Changing a minibinder against a blue copper domain protein

The starting design is a 66-residue minibinder that lays its first helix across strands and loops of its target, a blue (type 1) copper domain-containing protein from a Gemmatimonadales bacterium. The structures and changes in binding described here are all predicted, not measured.

Target: MTPKMKQGKMLHRALALALIGAMAAACGSDNGPSEQPPPNEISVDVQNNFFESERNATQNPAVDTLAAGGTVTWTWVSEGEHSIRSTNTPNFDSSPTQRAAGSEFSATFAEPGTYSYDCSVHGSPMAGQIVVR

Starting design: NPPPSPPAMQELIRRRLHVKRQIVALYRLLRRLEAAGGSGDARAAMRIVRREIRRLERELARLRAQ

A model of the two together, with the target as the first chain:
Amino acid sequence: MTPKMKQGKMLHRALALALIGAMAAACGSDNGPSEQPPPNEISVDVQNNFFESERNATQNPAVDTLAAGGTVTWTWVSEGEHSIRSTNTPNFDSSPTQRAAGSEFSATFAEPGTYSYDCSVHGSPMAGQIVVR
Amino acid sequence: NPPPSPPAMQELIRRRLHVKRQIVALYRLLRRLEAAGGSGDARAAMRIVRREIRRLERELARLRAQ
């Protein structure tokens, strides 16, 4: 109780935002060089109405390379109904439709191949590929 | 105009990613505040969080236009 507690909502709101922003330590543990084996973990952003690779910024299709056994995480950056629907072969288990920003979906790819996906709500204009090697 | 050089493109990707991560973190906070119910402090915090999200979304759009 030594520090004066600010009354009013602005200080509480500002402190909460500052703490969240300061905790955005986005350093990954593995940042293998691109000439070396593909990464074991990658992220793809889900936006209205496109997928975007976090590593290379490719969009519709977002195109990412992943080591066999690796994991992809898709993150909804904005509010909007989207899904990760496996298309063509080889297949993977499709996500449900999600709309809340901050939602995630993850999949692990054991076998090499090019895995295509789209959004079940928006169809083939909203698409991506995971190239597993 | 020629595309950005590889180091400049990497910097742009990094800056956009930082903004996207802030947006995601704020949406997650907003959802927790919404789940906590309608106290006056929570509603006030939600208004601030929504305003900051809009600011960051504008910043992201600006970075994409580069």

Along that helix, the binder's Lys20 forms salt bridges with the target's Asp45 and Glu52, Arg21 with Glu54, and Arg28 with Glu104. The binder's Ile13 rests against the target's Asn56 and Ala57, Leu17 against Glu54, Ile23 and Val24 against Val77, and Tyr27 against Glu79 and Ala101. From the second helix, Arg64 reaches the target's Gln47, Phe50 and Glu52. Each variant makes one change to the best design so far, initially this one.

Problem: Say whether changing arginine 21 to histidine hurts or helps predicted binding.

Solution: It hurts greatly. Arginine pairs with the target's Glu54, whereas the shorter, mostly neutral histidine finds no lasting partner. The binder shifts, and its Tyr27 loses contact with the target's Glu79.

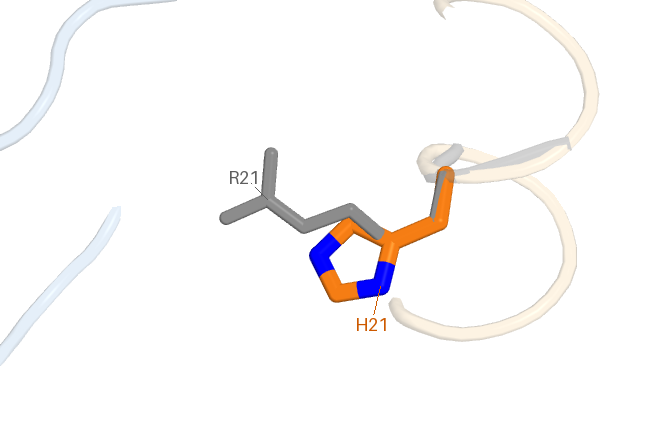
Arginine 21 (gray) to histidine (orange), with the old binder laid onto the new pose; target residues, otherwise blue, are too distant to be drawn. Dashes in these pictures mark polar contacts in a single prediction; the description keeps to bonds found in a majority of the models.

Problem: Is the target expected to be bound less tightly after changing glutamine 10 to proline?

Solution: Yes, less tightly. Glutamine only grazes the target's Arg55; proline makes no consistent contact, and the binder moves. With so little contact to lose, the likelier cause is proline disturbing the first helix.

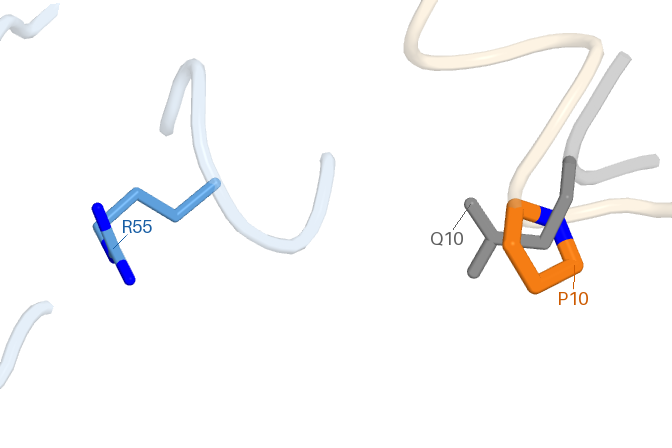
Glutamine 10 to proline, with the target's Arg55.

Problem: Does changing leucine 17 to valine improve predicted binding, or is it a liability?

Solution: It improves predicted binding, and this variant becomes the best design so far. Both side chains lie against the target's Glu54, so that contact does not explain the gain. The binder does shift, and the smaller valine may let the helix settle more comfortably.

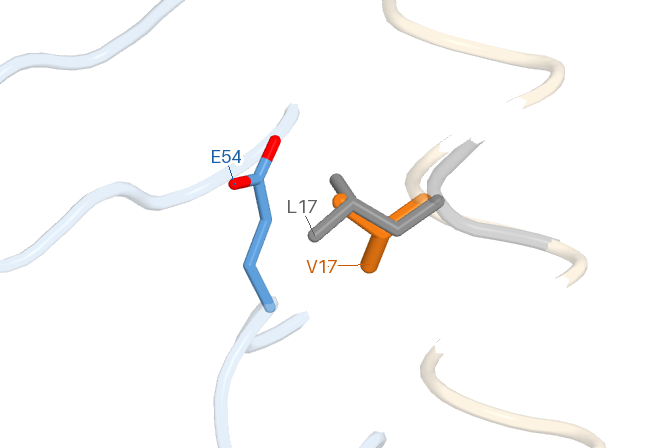
Leucine 17 to valine, with the target's Glu54.

Problem: Identify the impact of changing lysine 20 to alanine on computed binding strength.

Solution: Computed strength drops sharply. Alanine still touches the target's Val77 but gives up the salt bridges to Asp45 and Glu52, probably the main cost. The binder moves, its Val17 meeting the target's Ser53 and its Ile13 leaving Asn56.

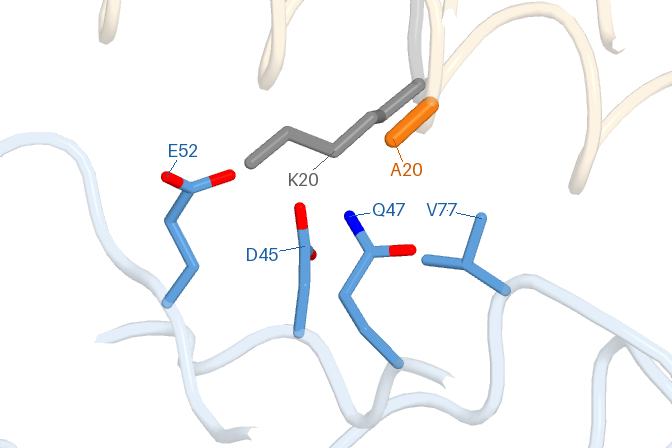
Lysine 20 to alanine, with the target's Asp45, Gln47, Glu52 and Val77.

Problem: Say whether changing tyrosine 27 to histidine hurts or helps modelled binding.

Solution: Neither; it fares about the same, and tyrosine stays. In the best design so far, tyrosine leans on the target's loop residue Ala101. Histidine does likewise, suggesting that a smaller ring can do this job.

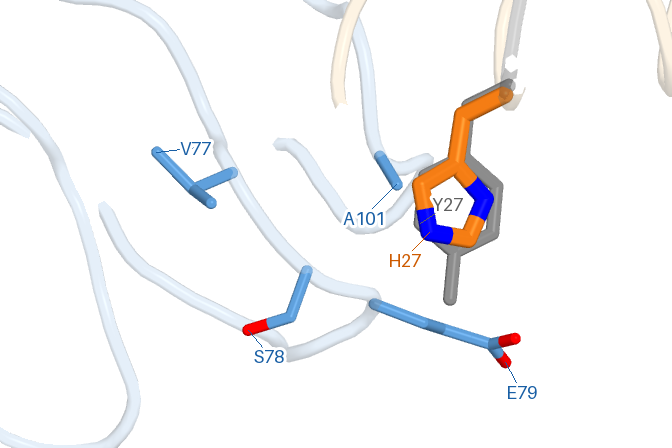
Tyrosine 27 to histidine, with the target's Val77, Ser78, Glu79 and Ala101.

Problem: Will predicted binding be less tight after changing arginine 16 to phenylalanine?

Solution: Yes, it is predicted to be far less tight. In the best design so far, Arg16 on the first helix forms a salt bridge with the target's Glu52. An uncharged ring cannot replace that pairing, which may be why the variant cannot be placed reliably on the target.

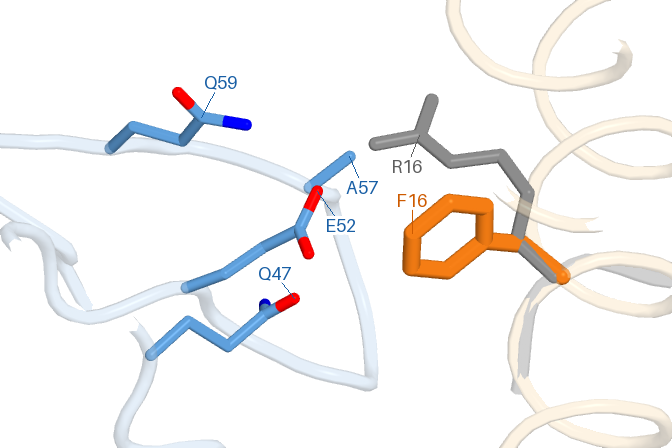
Arginine 16 to phenylalanine, laid onto the earlier pose, with the target's Gln47, Glu52, Ala57 and Gln59.

Problem: Does changing valine 24 to phenylalanine improve modelled binding, or is it a liability?

Solution: It is a severe liability in the model. Valine nestles against the target's Thr75 and Val77, while the variant has no convincing bound arrangement. The ring is probably too bulky for this spot.

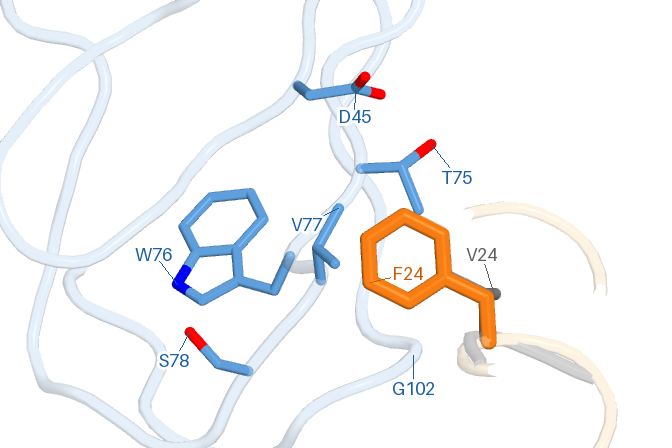
Valine 24 to phenylalanine, laid onto the earlier pose, with target residues including Thr75, Trp76 and Val77.

Problem: Identify the impact of changing arginine 28 to proline on predicted binding strength.

Solution: Predicted strength falls steeply. Arginine pairs with the target's Glu104 and lies against Gly102, hydrogen bonding to its backbone. With proline, the binder's placement becomes uncertain. Proline cannot make those bonds and also tends to break helices, and this variant does not separate the two effects.

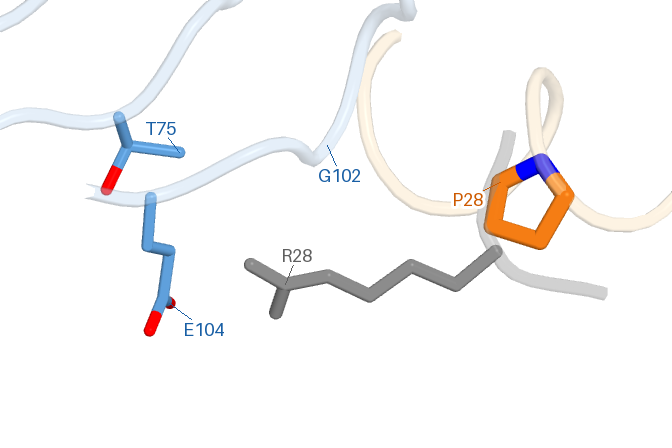
Arginine 28 to proline, with the target's Thr75, Gly102 and Glu104.

Problem: Say whether changing isoleucine 23 to valine hurts or helps computed binding.

Solution: It hurts badly. In the current pose, either side chain only brushes the target's Val77, so the local contacts do not explain the result. On the second helix, however, the binder's Arg64 loses its hydrogen bond to the target's Gln47 and its contact with Phe50, suggesting an indirect effect.

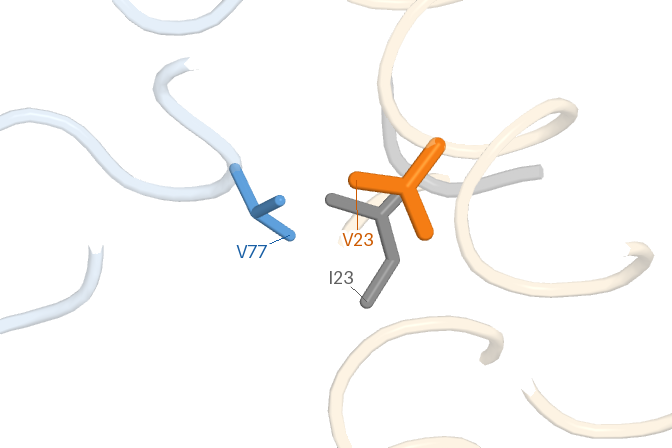
Isoleucine 23 to valine, with the target's Val77.

Problem: Is the target predicted to be held less tightly after changing valine 24 to glutamate?

Solution: Yes, far less tightly. Valine's fit against the target's Thr75 and Val77 gives way to an unreliable pose. Burying a negative charge there, on an already acidic face, is likely to be costly.

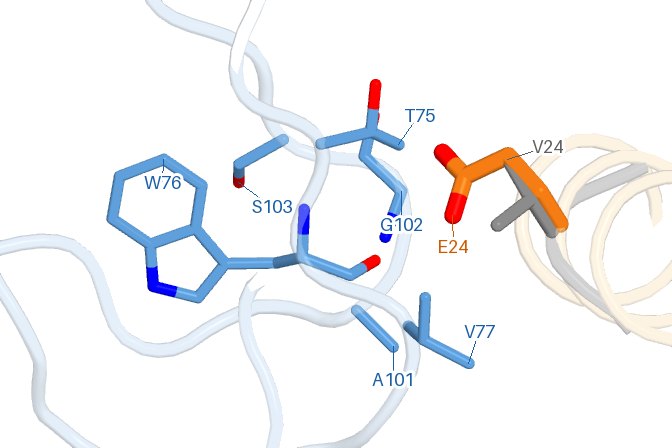
Valine 24 to glutamate, laid onto the earlier pose, with target residues including Thr75, Val77 and Gly102.

Problem: Does changing valine 24 to asparagine improve predicted binding, or is it a liability?

Solution: It is predicted to be a major liability, again leaving no trustworthy pose. Asparagine is uncharged and close to valine in size, so bulk and charge alone seem not to account for the losses here. The target's Thr75 and Val77 appear to need a partner that is both compact and nonpolar.

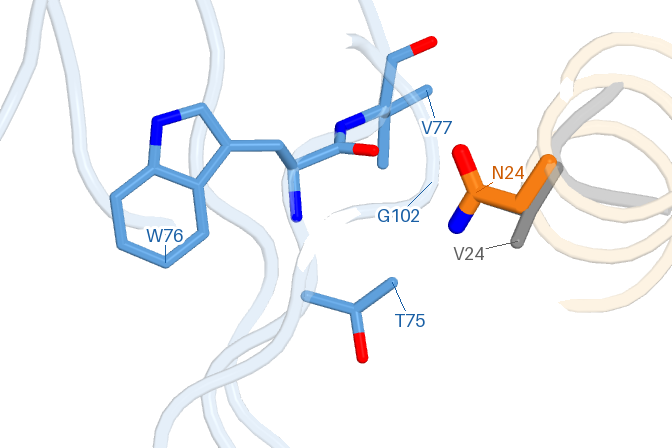
Valine 24 to asparagine, laid onto the earlier pose, with the target's Thr75, Trp76, Val77 and Gly102.

Problem: Identify the impact of changing arginine 16 to tyrosine on modelled binding strength.

Solution: Modelled strength decreases greatly. Tyrosine trades the salt bridge with the target's Glu52 for a hydrogen bond and lies against both Glu52 and Leu15. The binder shifts, picking up contacts with the target's Gly8, Ala14 and Leu15 while letting go of Glu54, Asn56 and Ala57 at binder positions 17 and 13. The new contacts apparently cannot repay the lost charge pairing and loop packing.

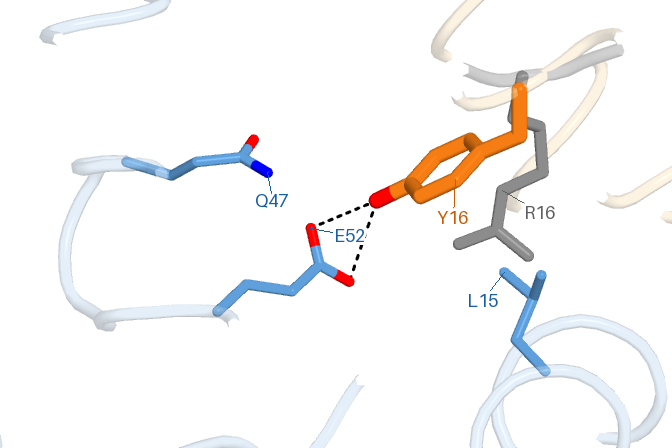
Arginine 16 to tyrosine, with the old binder laid onto the new pose beside the target's Leu15, Gln47 and Glu52.

Problem: Say whether changing lysine 20 to histidine hurts or helps predicted binding.

Solution: It hurts severely. Lysine runs past the target's Val77 and pairs with Asp45 and Glu52, but with histidine no dependable placement emerges. Histidine probably lacks both the reach and the steady positive charge to serve these acids.

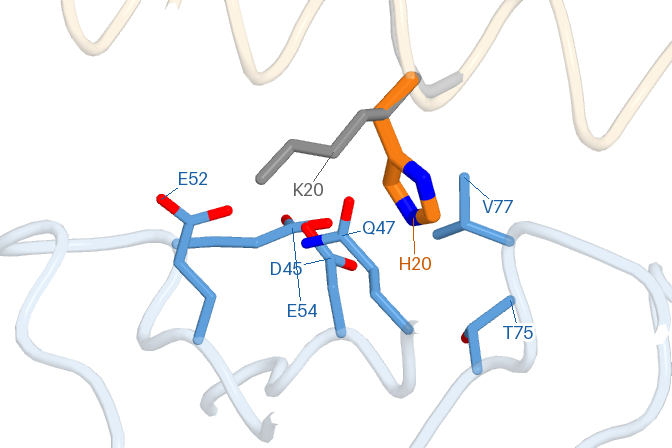
Lysine 20 to histidine, laid onto the earlier pose, with target residues including Asp45, Glu52 and Val77.

Problem: Will the modelled complex be less tight after changing arginine 31 to tyrosine?

Solution: Yes, less tight. Arg31, late in the first helix, forms a salt bridge with the target's Glu79. Tyrosine rests on the target's Glu79 and Ala100 and hydrogen bonds to Glu79 and the backbone of Ala101. Despite those added contacts, the acidic loop seems to prefer a positive partner.

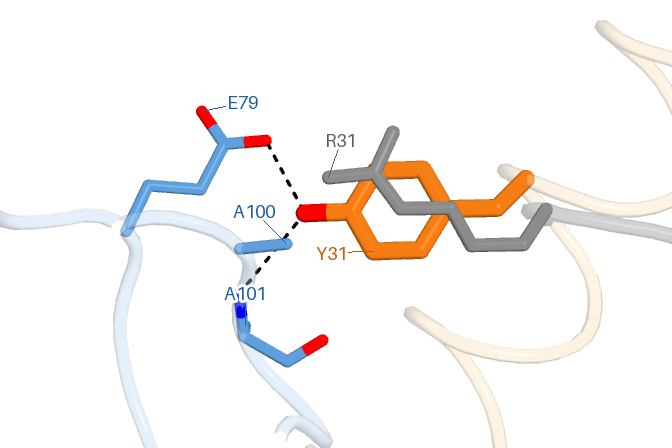
Arginine 31 to tyrosine, with the target's Glu79, Ala100 and Ala101.

Problem: Does changing arginine 21 to leucine improve computed binding, or is it a liability?

Solution: It is a large computed liability. The salt bridge to the target's Glu54 is gone, and the binder has no well-defined seat. Leucine suits helices, so this result and the earlier histidine both point to a need for a long, positive side chain.

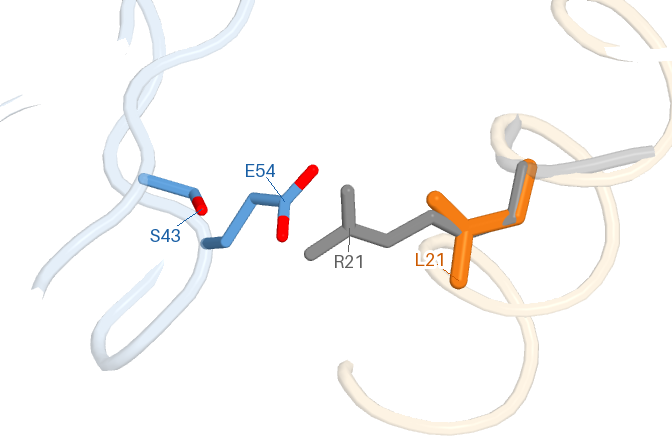
Arginine 21 to leucine, laid onto the earlier pose, with the target's Ser43 and Glu54.

Problem: Identify the impact of changing lysine 20 to valine on expected binding strength.

Solution: Expected strength is much lower, and the bound arrangement is uncertain. Valine might suit the target's nonpolar Val77, but like alanine it offers no charge to Asp45 or Glu52.

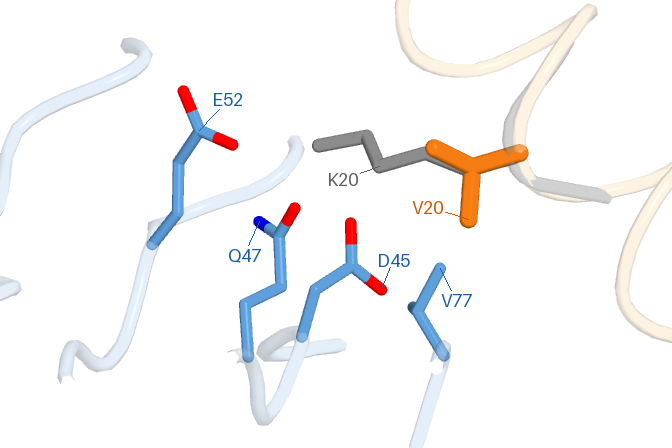
Lysine 20 to valine, laid onto the earlier pose, with the target's Asp45, Gln47, Glu52 and Val77.

Problem: Say whether changing lysine 20 to arginine hurts or helps modelled binding.

Solution: It hurts greatly. Arginine keeps the positive charge, yet no reliable pose results. Shape seems to matter too: lysine's slim chain and small tip may fit among the target's Asp45, Glu52 and Val77 where arginine's broad, flat end cannot.

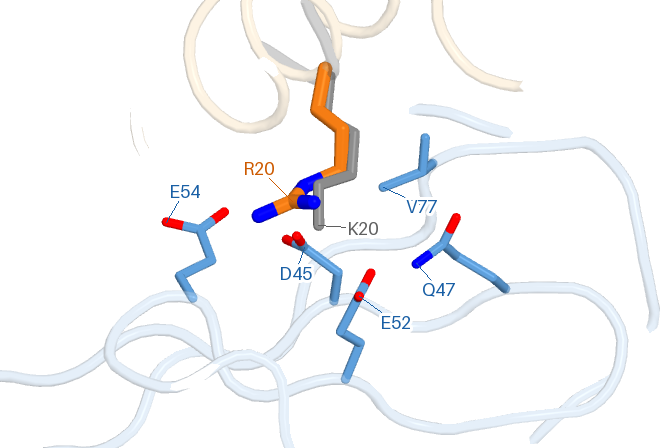
Lysine 20 to arginine, laid onto the earlier pose, with target residues including Asp45, Glu52 and Val77.

Problem: Is the target expected to be bound less tightly after changing isoleucine 13 to leucine?

Solution: Yes, less tightly. Both residues sit against the target's Asn56 and Ala57, and the binder's Arg31 even gains a hydrogen bond to the backbone of the target's Ala101. The contacts do not explain the loss, though isoleucine's branching may fit this loop better.

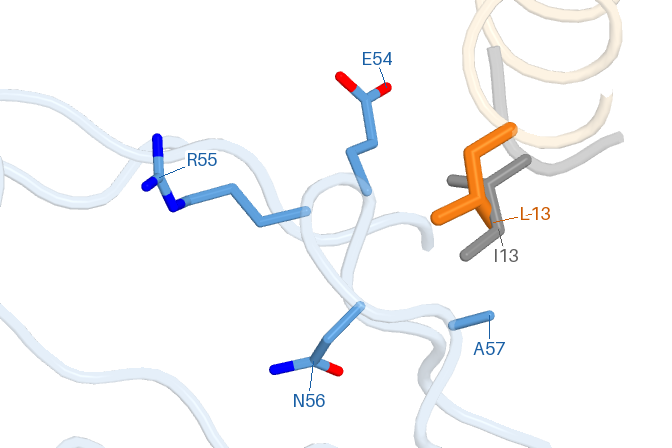
Isoleucine 13 to leucine, with the target's Glu54, Arg55, Asn56 and Ala57.

Problem: Does changing arginine 64 to tyrosine improve predicted binding, or is it a liability?

Solution: It improves predicted binding, and the change is kept. From the second helix, tyrosine preserves the hydrogen bond to the target's Gln47 and the contact with Phe50, and replaces the salt bridge to Glu52 with a hydrogen bond and packing. The binder's Lys20 also gains a hydrogen bond to the target's Gln47. The ring plausibly suits the aromatic Phe50, while Glu52 still has lysine as a charged partner.

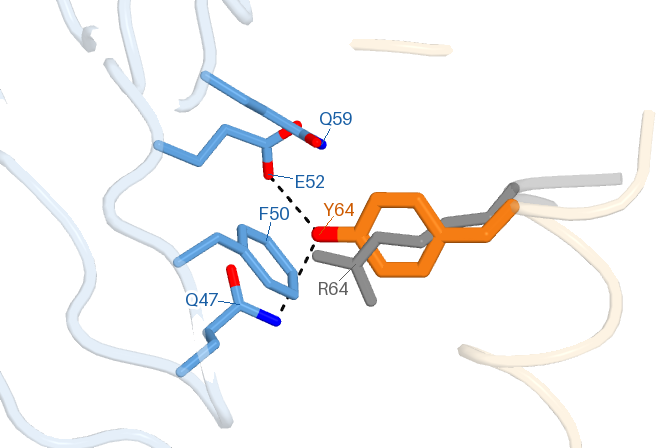
Arginine 64 to tyrosine, with the target's Gln47, Phe50, Glu52 and Gln59.

The best design overall carries leucine 17 to valine and arginine 64 to tyrosine. It is predicted to bind far better than the starting design, and its interface is modelled with confidence.

Final design: NPPPSPPAMQELIRRRVHVKRQIVALYRLLRRLEAAGGSGDARAAMRIVRREIRRLERELARLYAQ

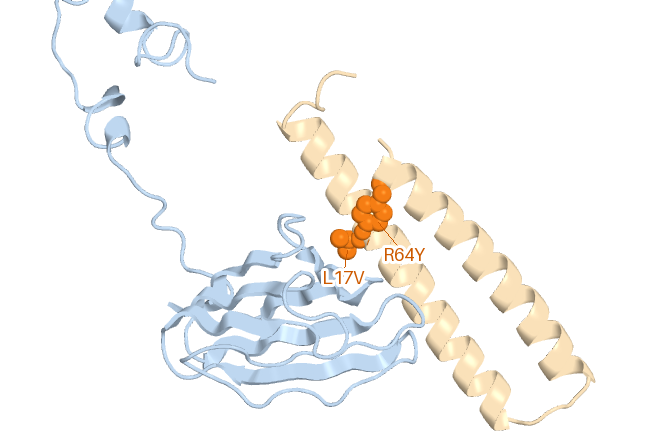
The final complex, with the target pale blue, the binder pale orange and the changed side chains, Val17 and Tyr64, as orange spheres.

Against this target, the predictions favor a helix that meets an acidic face with well-placed positive charges. Binder position 20 needs lysine for the target's Asp45 and Glu52, and even arginine is no substitute. Arginine is favored at 21 for the target's Glu54 and at 28 for Glu104 and the Gly102 backbone, although only proline is compared at 28. Arginine also beats the aromatic residues tried at 16 and 31, even though neither salt bridge appears in the final model.

Between the charges, the predictions favor closely fitted side chains: on the binder, isoleucine at 13 and 23, valine at 17, and a compact, nonpolar valine at 24 facing the target's Thr75 and Val77. Binder position 27 accepts tyrosine or histidine, and 64 does better with tyrosine, which can both lie against the target's Phe50 and hydrogen bond to Gln47 and Glu52. They disfavor proline in the first helix, removing that helix's target-facing positive charges, and putting a bulky or polar residue at 24.